The target is a phage head morphogenesis domain-containing protein from Actinomycetes, possibly a single domain of it: MSRVATLLAIRIRKAATQADLADIDAWWARVSPQIRQEIQLGQSATAFLTRRYLREHAALQGVDLSPVIVSLPSDQIDISLRVSGPVAFKDGMTQTGSEVAAARSMSRELEGTVARLTLAGGRQTTMQTFRARPAVMGWRRVIRGKGCPFCLMLRGRGVVYSKGTVNFRTHNHCRCTAELVYRRAAEPPDVRRLQQQWQEATAGTSGTEAIAAWRSYVRENNL

The starting design is a 93-residue minibinder: ESLSDRLIRLARRALREAEKYIDSAESYSLLRAVGKFAQLVEDGGDIDTIVDGFSDLKKKVESSGFSSDSPFYKILMKFLEKTEALLKAEKKQ

The two are predicted to dock like this:
């Protein structure tokens, strides 16, 4: 999944270095339809790979899952791209007075936005399948690689069973995924350990105090 | 519908409507700030992180110097009011 987003982000970075800085709006009018189309194709690809993964994962647990086919609104893509593209460039010009600095900032913003939007195909497939399919009781965060304090906190919450308030929270840098849960069972040992560590780190705190305490705990313990 | 879906929808509506009234350098900065808030929500921040990001956005809009009669400002203020209500309701759970 991340390979599709990475390849598209590289292409967007190259396109941004060729921007007509004297007329950013003309450049954007020319390139943005192509960028939108590539994101839409990338969303379809990540959605497809995710549906295949969800079926295979469910089958290993004896469940015949029919993952949903998602559709993401195209205006969501256009608005996000415009904010990361010409709006970001014009804001950068106001802040720095430098076309080079503004273009560099825009390029970094576009790269991140393109990657995030491309991966949304997979993320929405998982969450909408959870909401739509009675066989799915809940979901649990899976950390891929080193987890940040936020992702470790969310994994420590264990399975999320509520369909009405659930959101699938990932960061482009964390590579976290979700696994669907089909029956109640004991949490994995690492989840139980994170629960104990959270309680220890945040005892007697709440809200932002708890988050700050947890970040300190994760840092001090090199989690 | 999740809180994230609601917040993202509010932000996108505000961006689409406010963009019709861009007429100054501050307009671009504020639109970018709204977009960054939506991105924070999409990136899956916890409720406290989202509330902090919202507080920063609210300060930026309220200190912007736009006239209370500005259509651009009115659209952003309405978005802030609706977003604040959703965040307060979520924190009570």

The site is largely helical. The binder's helix 1 lays L15 against the target's I79 and V83, with charged side chains reaching D75, Q76, R82 and R131. Its helix 2 runs from the target's V87, K90, D91 and T94 across to E109 and R116. The structures and all effects on binding described here come from computational prediction, not measurement. Each design is made from, and compared with, the current lead, which is initially the starting design.

## Design 1

E1D+L15M gives a large predicted loss, with no reliable placement of the binder. E1 has no consistent target contact, whereas L15 sits on the target's I79 and V83. A flexible methionine may fit that hydrophobic patch less well than a branched leucine, but neither mutation is tested alone.

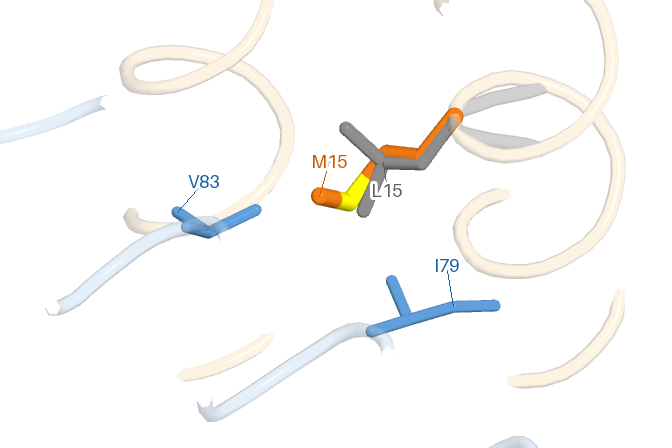
L15M is overlaid on the earlier pose beside I79 and V83, with the old side chain gray, the new one orange and target residues blue. In every panel, a dashed line is a polar contact in that particular model; the description keeps to bonds found in a majority of the models.

## Design 2

S4H+E42R+G45A+G65S is predicted to destabilize the complex severely, leaving its geometry uncertain. Of these binder positions, only E42 has steady contacts, hydrogen bonding to the target's Q76 and pairing with R116. Charge reversal plausibly turns that attraction into repulsion, though the other mutations may contribute.

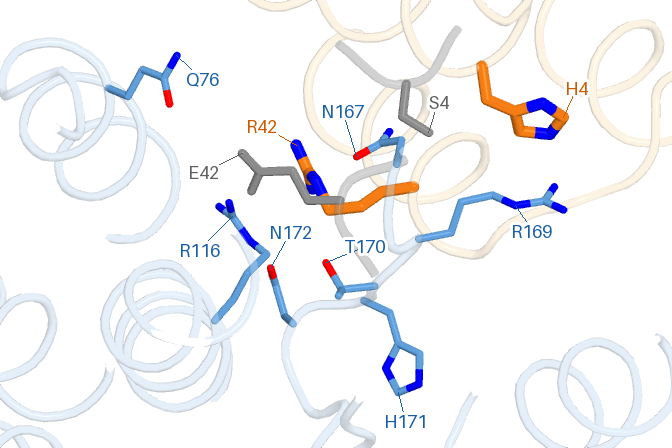
E42R and S4H are shown with target residues including Q76, R116 and R169.

## Design 3

D5G+D48N is predicted to be very damaging, and no dependable pose emerges. Glycine removes the binder's salt bridge from D5 to the target's R131 and may also loosen helix 1. D48, in helix 3, has no regular contact with the target. Which change matters cannot be separated here.

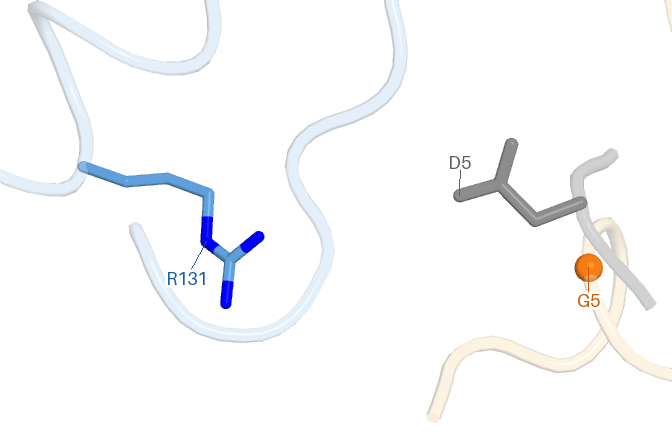
D5G is shown beside the target's R131.

## Design 4

D52S is predicted to be tolerated, with essentially no change. Neither side chain at this helix 3 position engages the target. Elsewhere the binder's D43 comes to rest against the target's T170, without evident benefit, and the starting design remains the current lead.

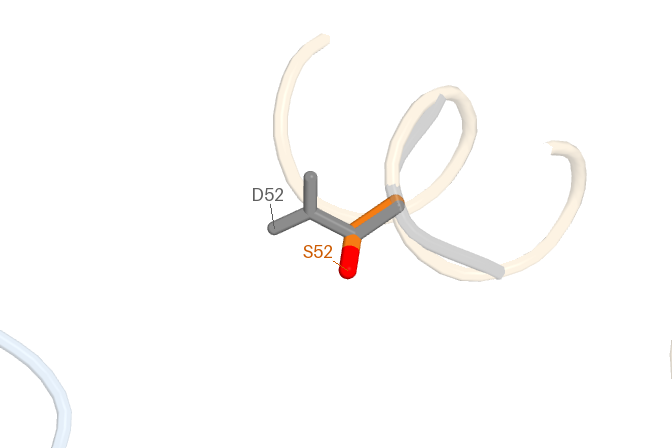
D52S is shown with the old binder overlaid on the new pose and no target residue near enough to draw.

## Design 5

S2F brings a predicted gain and becomes the current lead. In the binder's N-terminal loop, serine's hydrogen bond to the target's R131 gives way to phenylalanine packing against R131 and G164. An aromatic ring can lie along an arginine side chain, and the extra buried surface probably outweighs an exposed hydrogen bond.

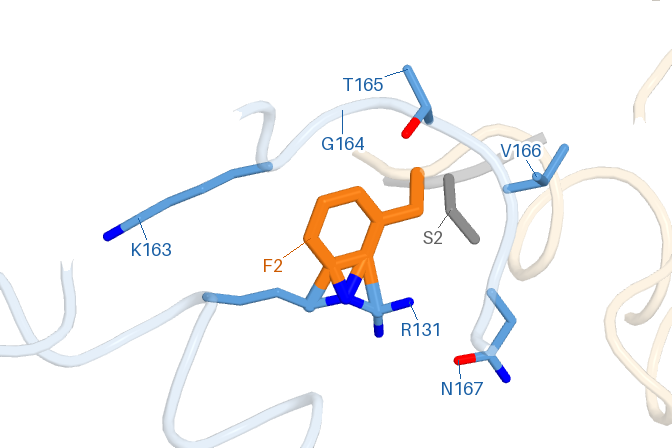
S2F is shown with the target's R131 and the stretch from K163 to N167.

## Design 6

D43Y+E90D leaves predicted binding about the same, and is not kept. In the current lead, the binder's D43 makes a main-chain hydrogen bond with the target's T170. Tyrosine preserves it, bonds likewise to R169, and packs against R116, R169 and T170, yet these additions bring no net benefit. Binder position 90, in helix 4, only grazes the target's T165 with either acid.

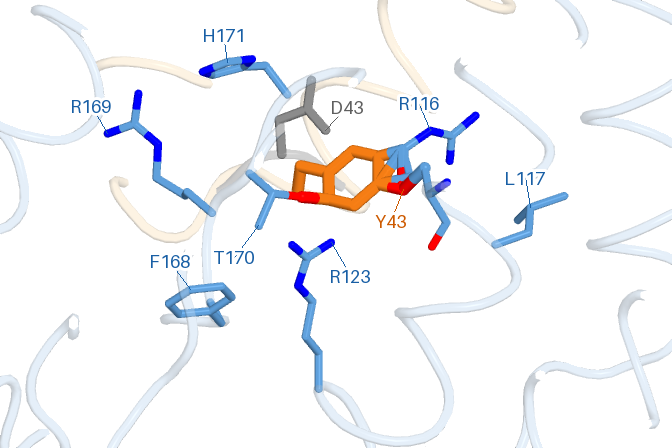
D43Y is shown among target residues including R116, R169 and T170.

## Design 7

F2M+L3I+Q39Y+D46K produces a large predicted loss and no trustworthy pose. The binder gives up the F2 ring on the target's R131, puts a bulky tyrosine where Q39 meets R116, and reverses the charge of D46, which pairs with R169. Any of these could hurt. L3 only brushes the target's T165.

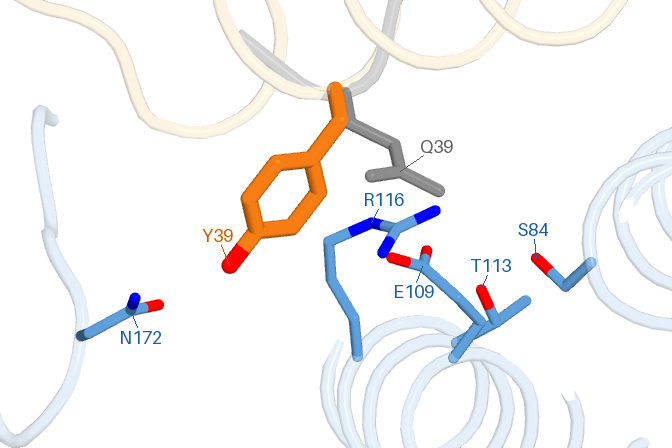
Q39Y is overlaid on the earlier pose near target residues including E109, T113 and R116.

## Design 8

F2D is predicted to destabilize the complex. Aspartate forms a salt bridge with the target's R131, but the ring's packing on R131 and G164 is gone. As with serine, a polar interaction here seems worth less than covering the surface, so F2 stays.

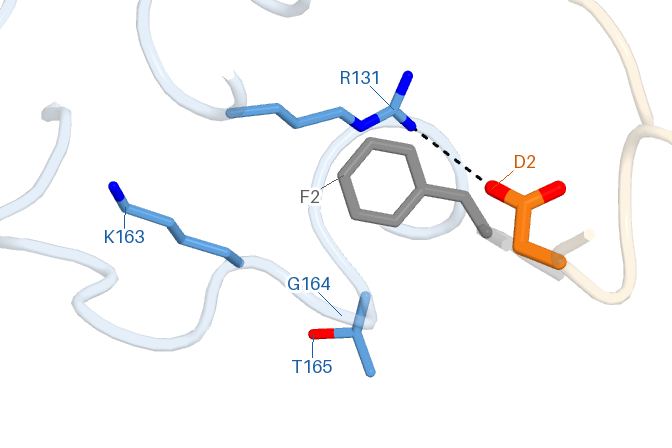
F2D is shown with the target's R131, K163, G164 and T165.

## Design 9

For E42Q+G45A, the result is a predicted loss. The binder's salt bridge from E42 to the target's R116 becomes a neutral hydrogen bond, and D43 loses its backbone bond to T170. Binder position 45 skims the target's V166 and R169 before and after. The lost charge is a likely cause, but alanine could also strain a loop that needs glycine. Design 2 alters the same two positions, so it cannot settle the matter.

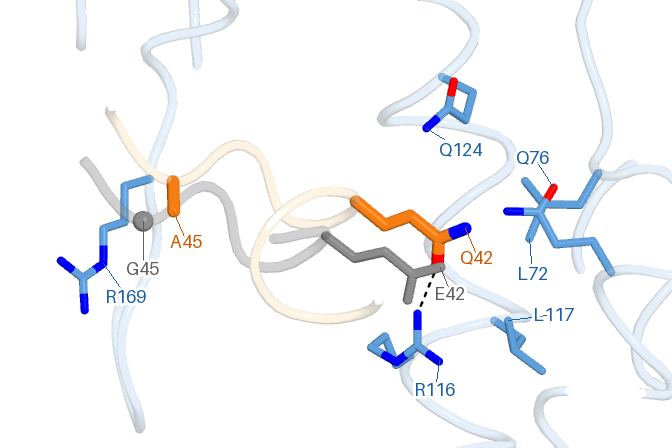
E42Q and G45A are shown with target residues including Q76, R116 and R169.

## Design 10

R16K+E19L is predicted to be advantageous, and both mutations enter the current lead. Along helix 1, R16's salt bridge to the target's D75 is replaced by lysine packing on I79. L19 still lies against the target's R82, without the charge pairing of glutamate. The binder's F2 also reaches the target's M127. The pair may work by extending the nonpolar patch around the binder's L15, although their separate contributions are unknown.

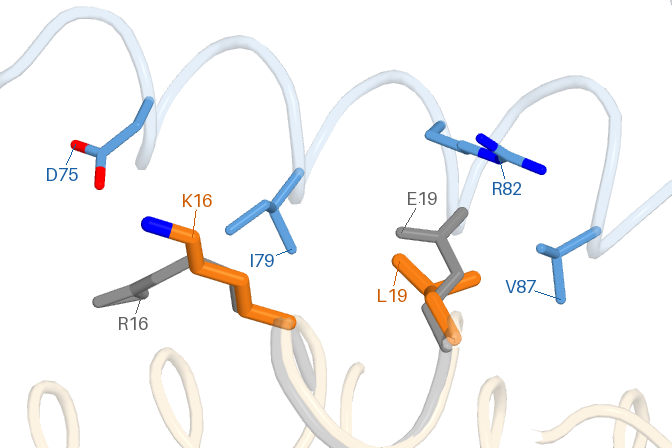
R16K and E19L are shown with the target's D75, I79, R82 and V87.

## Design 11

Y28D causes a large predicted loss, and the binder no longer docks convincingly. Y28, on helix 2, covers the target's V87, K90 and D91. Aspartate removes that broad surface and would bring a negative charge near D91, probably a poor exchange even with K90 nearby.

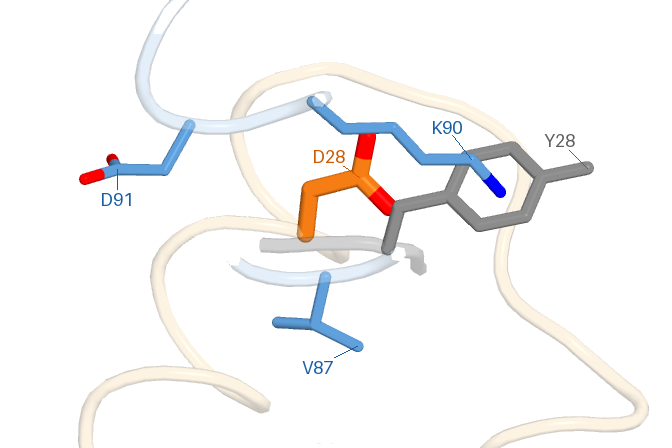
Y28D is shown with the target's V87, K90 and D91.

## Design 12

Y28L is predicted to be damaging, though less so than aspartate. Leucine touches the same target residues, V87, K90 and D91, so the identity of the contacts does not explain the drop. Nonpolar bulk seems enough to hold the pose, while tyrosine's flat ring and hydroxyl may suit this partly charged surface better.

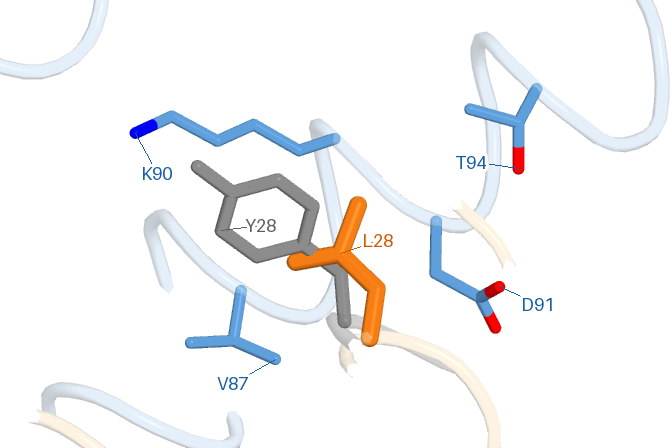
Y28L is shown with the target's V87, K90, D91 and T94.

## Design 13

E26G+D43E is predicted to be neutral and is not carried forward. Binder position 26 makes no lasting target contact. E43 replaces aspartate's main-chain bond and packing at the target's T170 with hydrogen bonds to T170 and Q124 and packing on R169.

The pose shifts: the binder's L19 reaches I79, D23 pairs with R82, and R12 moves from Q76 to P73, while F2 leaves M127 and K163. These changes apparently cancel.

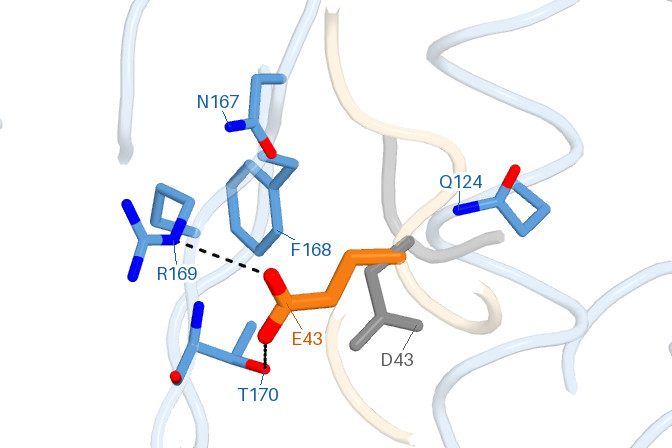
D43E is shown with the old binder overlaid on the new pose, near target residues including Q124, R169 and T170.

## Design 14

L3H+Y28W+S29N+L31Y is predicted to destabilize the complex badly, leaving no credible pose. The binder's Y28 and L31 both rest on the target's V87, and enlarging them together may overcrowd it. L3's packing on the target's T165 and S29's glancing contact with D91 are also at stake, so tryptophan alone cannot be blamed.

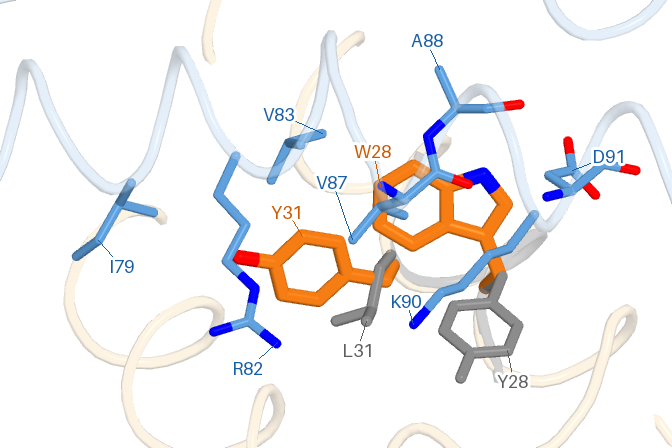
Y28W and L31Y are overlaid on the earlier pose near target residues including V83, V87, K90 and D91.

## Design 15

F2W+Q39K is predicted to be tolerated, with no clear gain, so the current lead stands. F2 lies against the target's M127, F130, R131, K163 and G164, while tryptophan retains only F130 and R131. Lysine packs on the target's R116 as glutamine does, despite their like charges. Another aromatic thus seems acceptable at binder position 2, at least in this pairing.

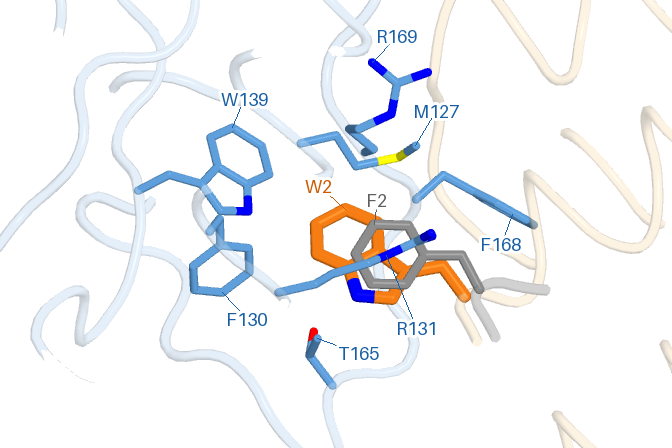
F2W is shown among target residues including M127, F130 and R131.

## Design 16

E1M+F2S results in a predicted loss. Neither new residue holds on to the target: E1's faint contact with G164 disappears, along with all of F2's packing. A new hydrogen bond from the binder's R12 to the target's S80 does not compensate. Given designs 5 and 8, the missing ring is the likelier cause.

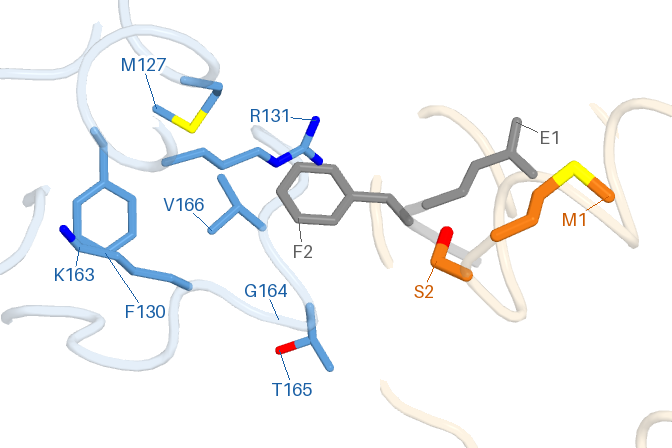
F2S and E1M are shown with target residues including M127, F130, R131 and G164.

## Design 17

D5Q+R12F+A25P+Q39V is predicted to stabilize the complex and becomes the current lead. R12 pairs with the target's D75 and packs on Q76, whereas F12 spreads over Q76, I79 and S80. Q5 gives up the salt bridge to the target's R131 and lies only loosely near Q124 and Q128, so that bridge is dispensable in this setting. P25 keeps the contact with T94, near the start of helix 2 where proline is easily accommodated, and V39 keeps the one with R116.

The pose shifts, bringing the binder's L19 onto I79, while F2 leaves K163 and G164 and D43 loses its backbone bond to T170. Broader hydrophobic cover around the target's I79 is a reasonable explanation, but no single mutation can claim the gain.

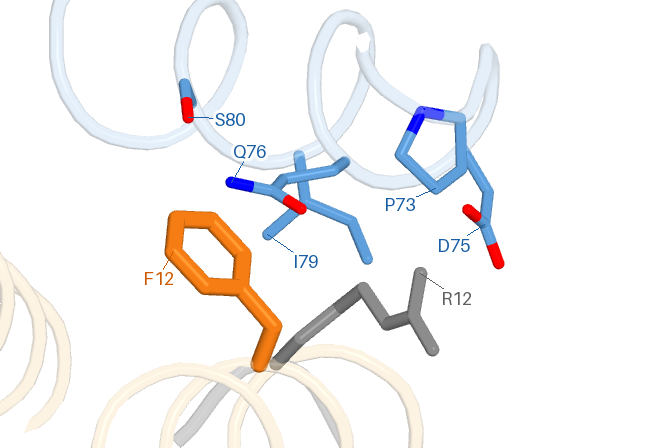
R12F is shown with the target's P73, D75, Q76, I79 and S80.

## What the target wants

The best design overall is design 17, which carries S2F+D5Q+R12F+R16K+E19L+A25P+Q39V and shows a large predicted gain over the start, with a confidently modelled interface: EFLSQRLIRLAFRALKEALKYIDSPESYSLLRAVGKFAVLVEDGGDIDTIVDGFSDLKKKVESSGFSSDSPFYKILMKFLEKTEALLKAEKKQ

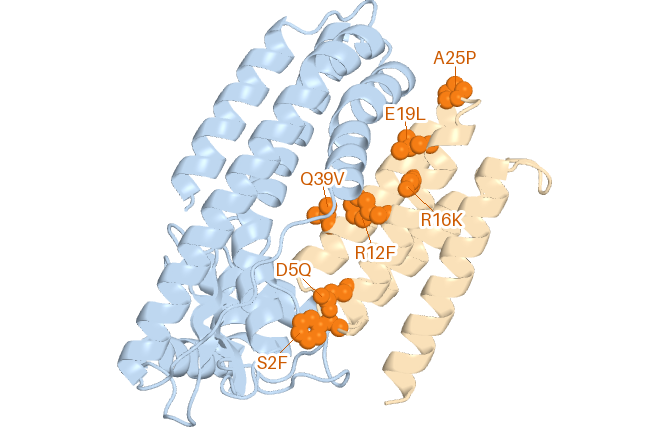
The final complex shows the target in pale blue, the binder in pale orange and the side chains that differ from the start as orange spheres.

The predictions favor a nonpolar face on helix 1. The binder's F12, L15, K16 and L19 gather around the target's I79, with L15 also on V83, L19 on R82, and K16 pairing with D75 in the final pose. They also favor an aromatic at binder position 2, which ends up against the target's M127; serine and aspartate both do worse there.

On helix 2, the clearest predicted preference is for tyrosine at position 28, covering the target's V87, K90 and D91, with L31 beside it on V87. Charge pairing persists nearby: the binder's R32, never varied, bridges D91 and E109, and E42 engages R116 and R123. An acid at 42 looks preferable, though it is only changed alongside other positions. D43 contacts the target's H173 and the backbone of G44 bonds to T170, but positions 39 and 43 appear to accept varied side chains.

The predictions argue against small polar residues at 2 and against shrinking Y28. Less certainly, they disfavor enlarging 28 and 31 together, replacing L15, putting glycine at 5, and placing positive charge at 42 or 46, opposite the target's arginines.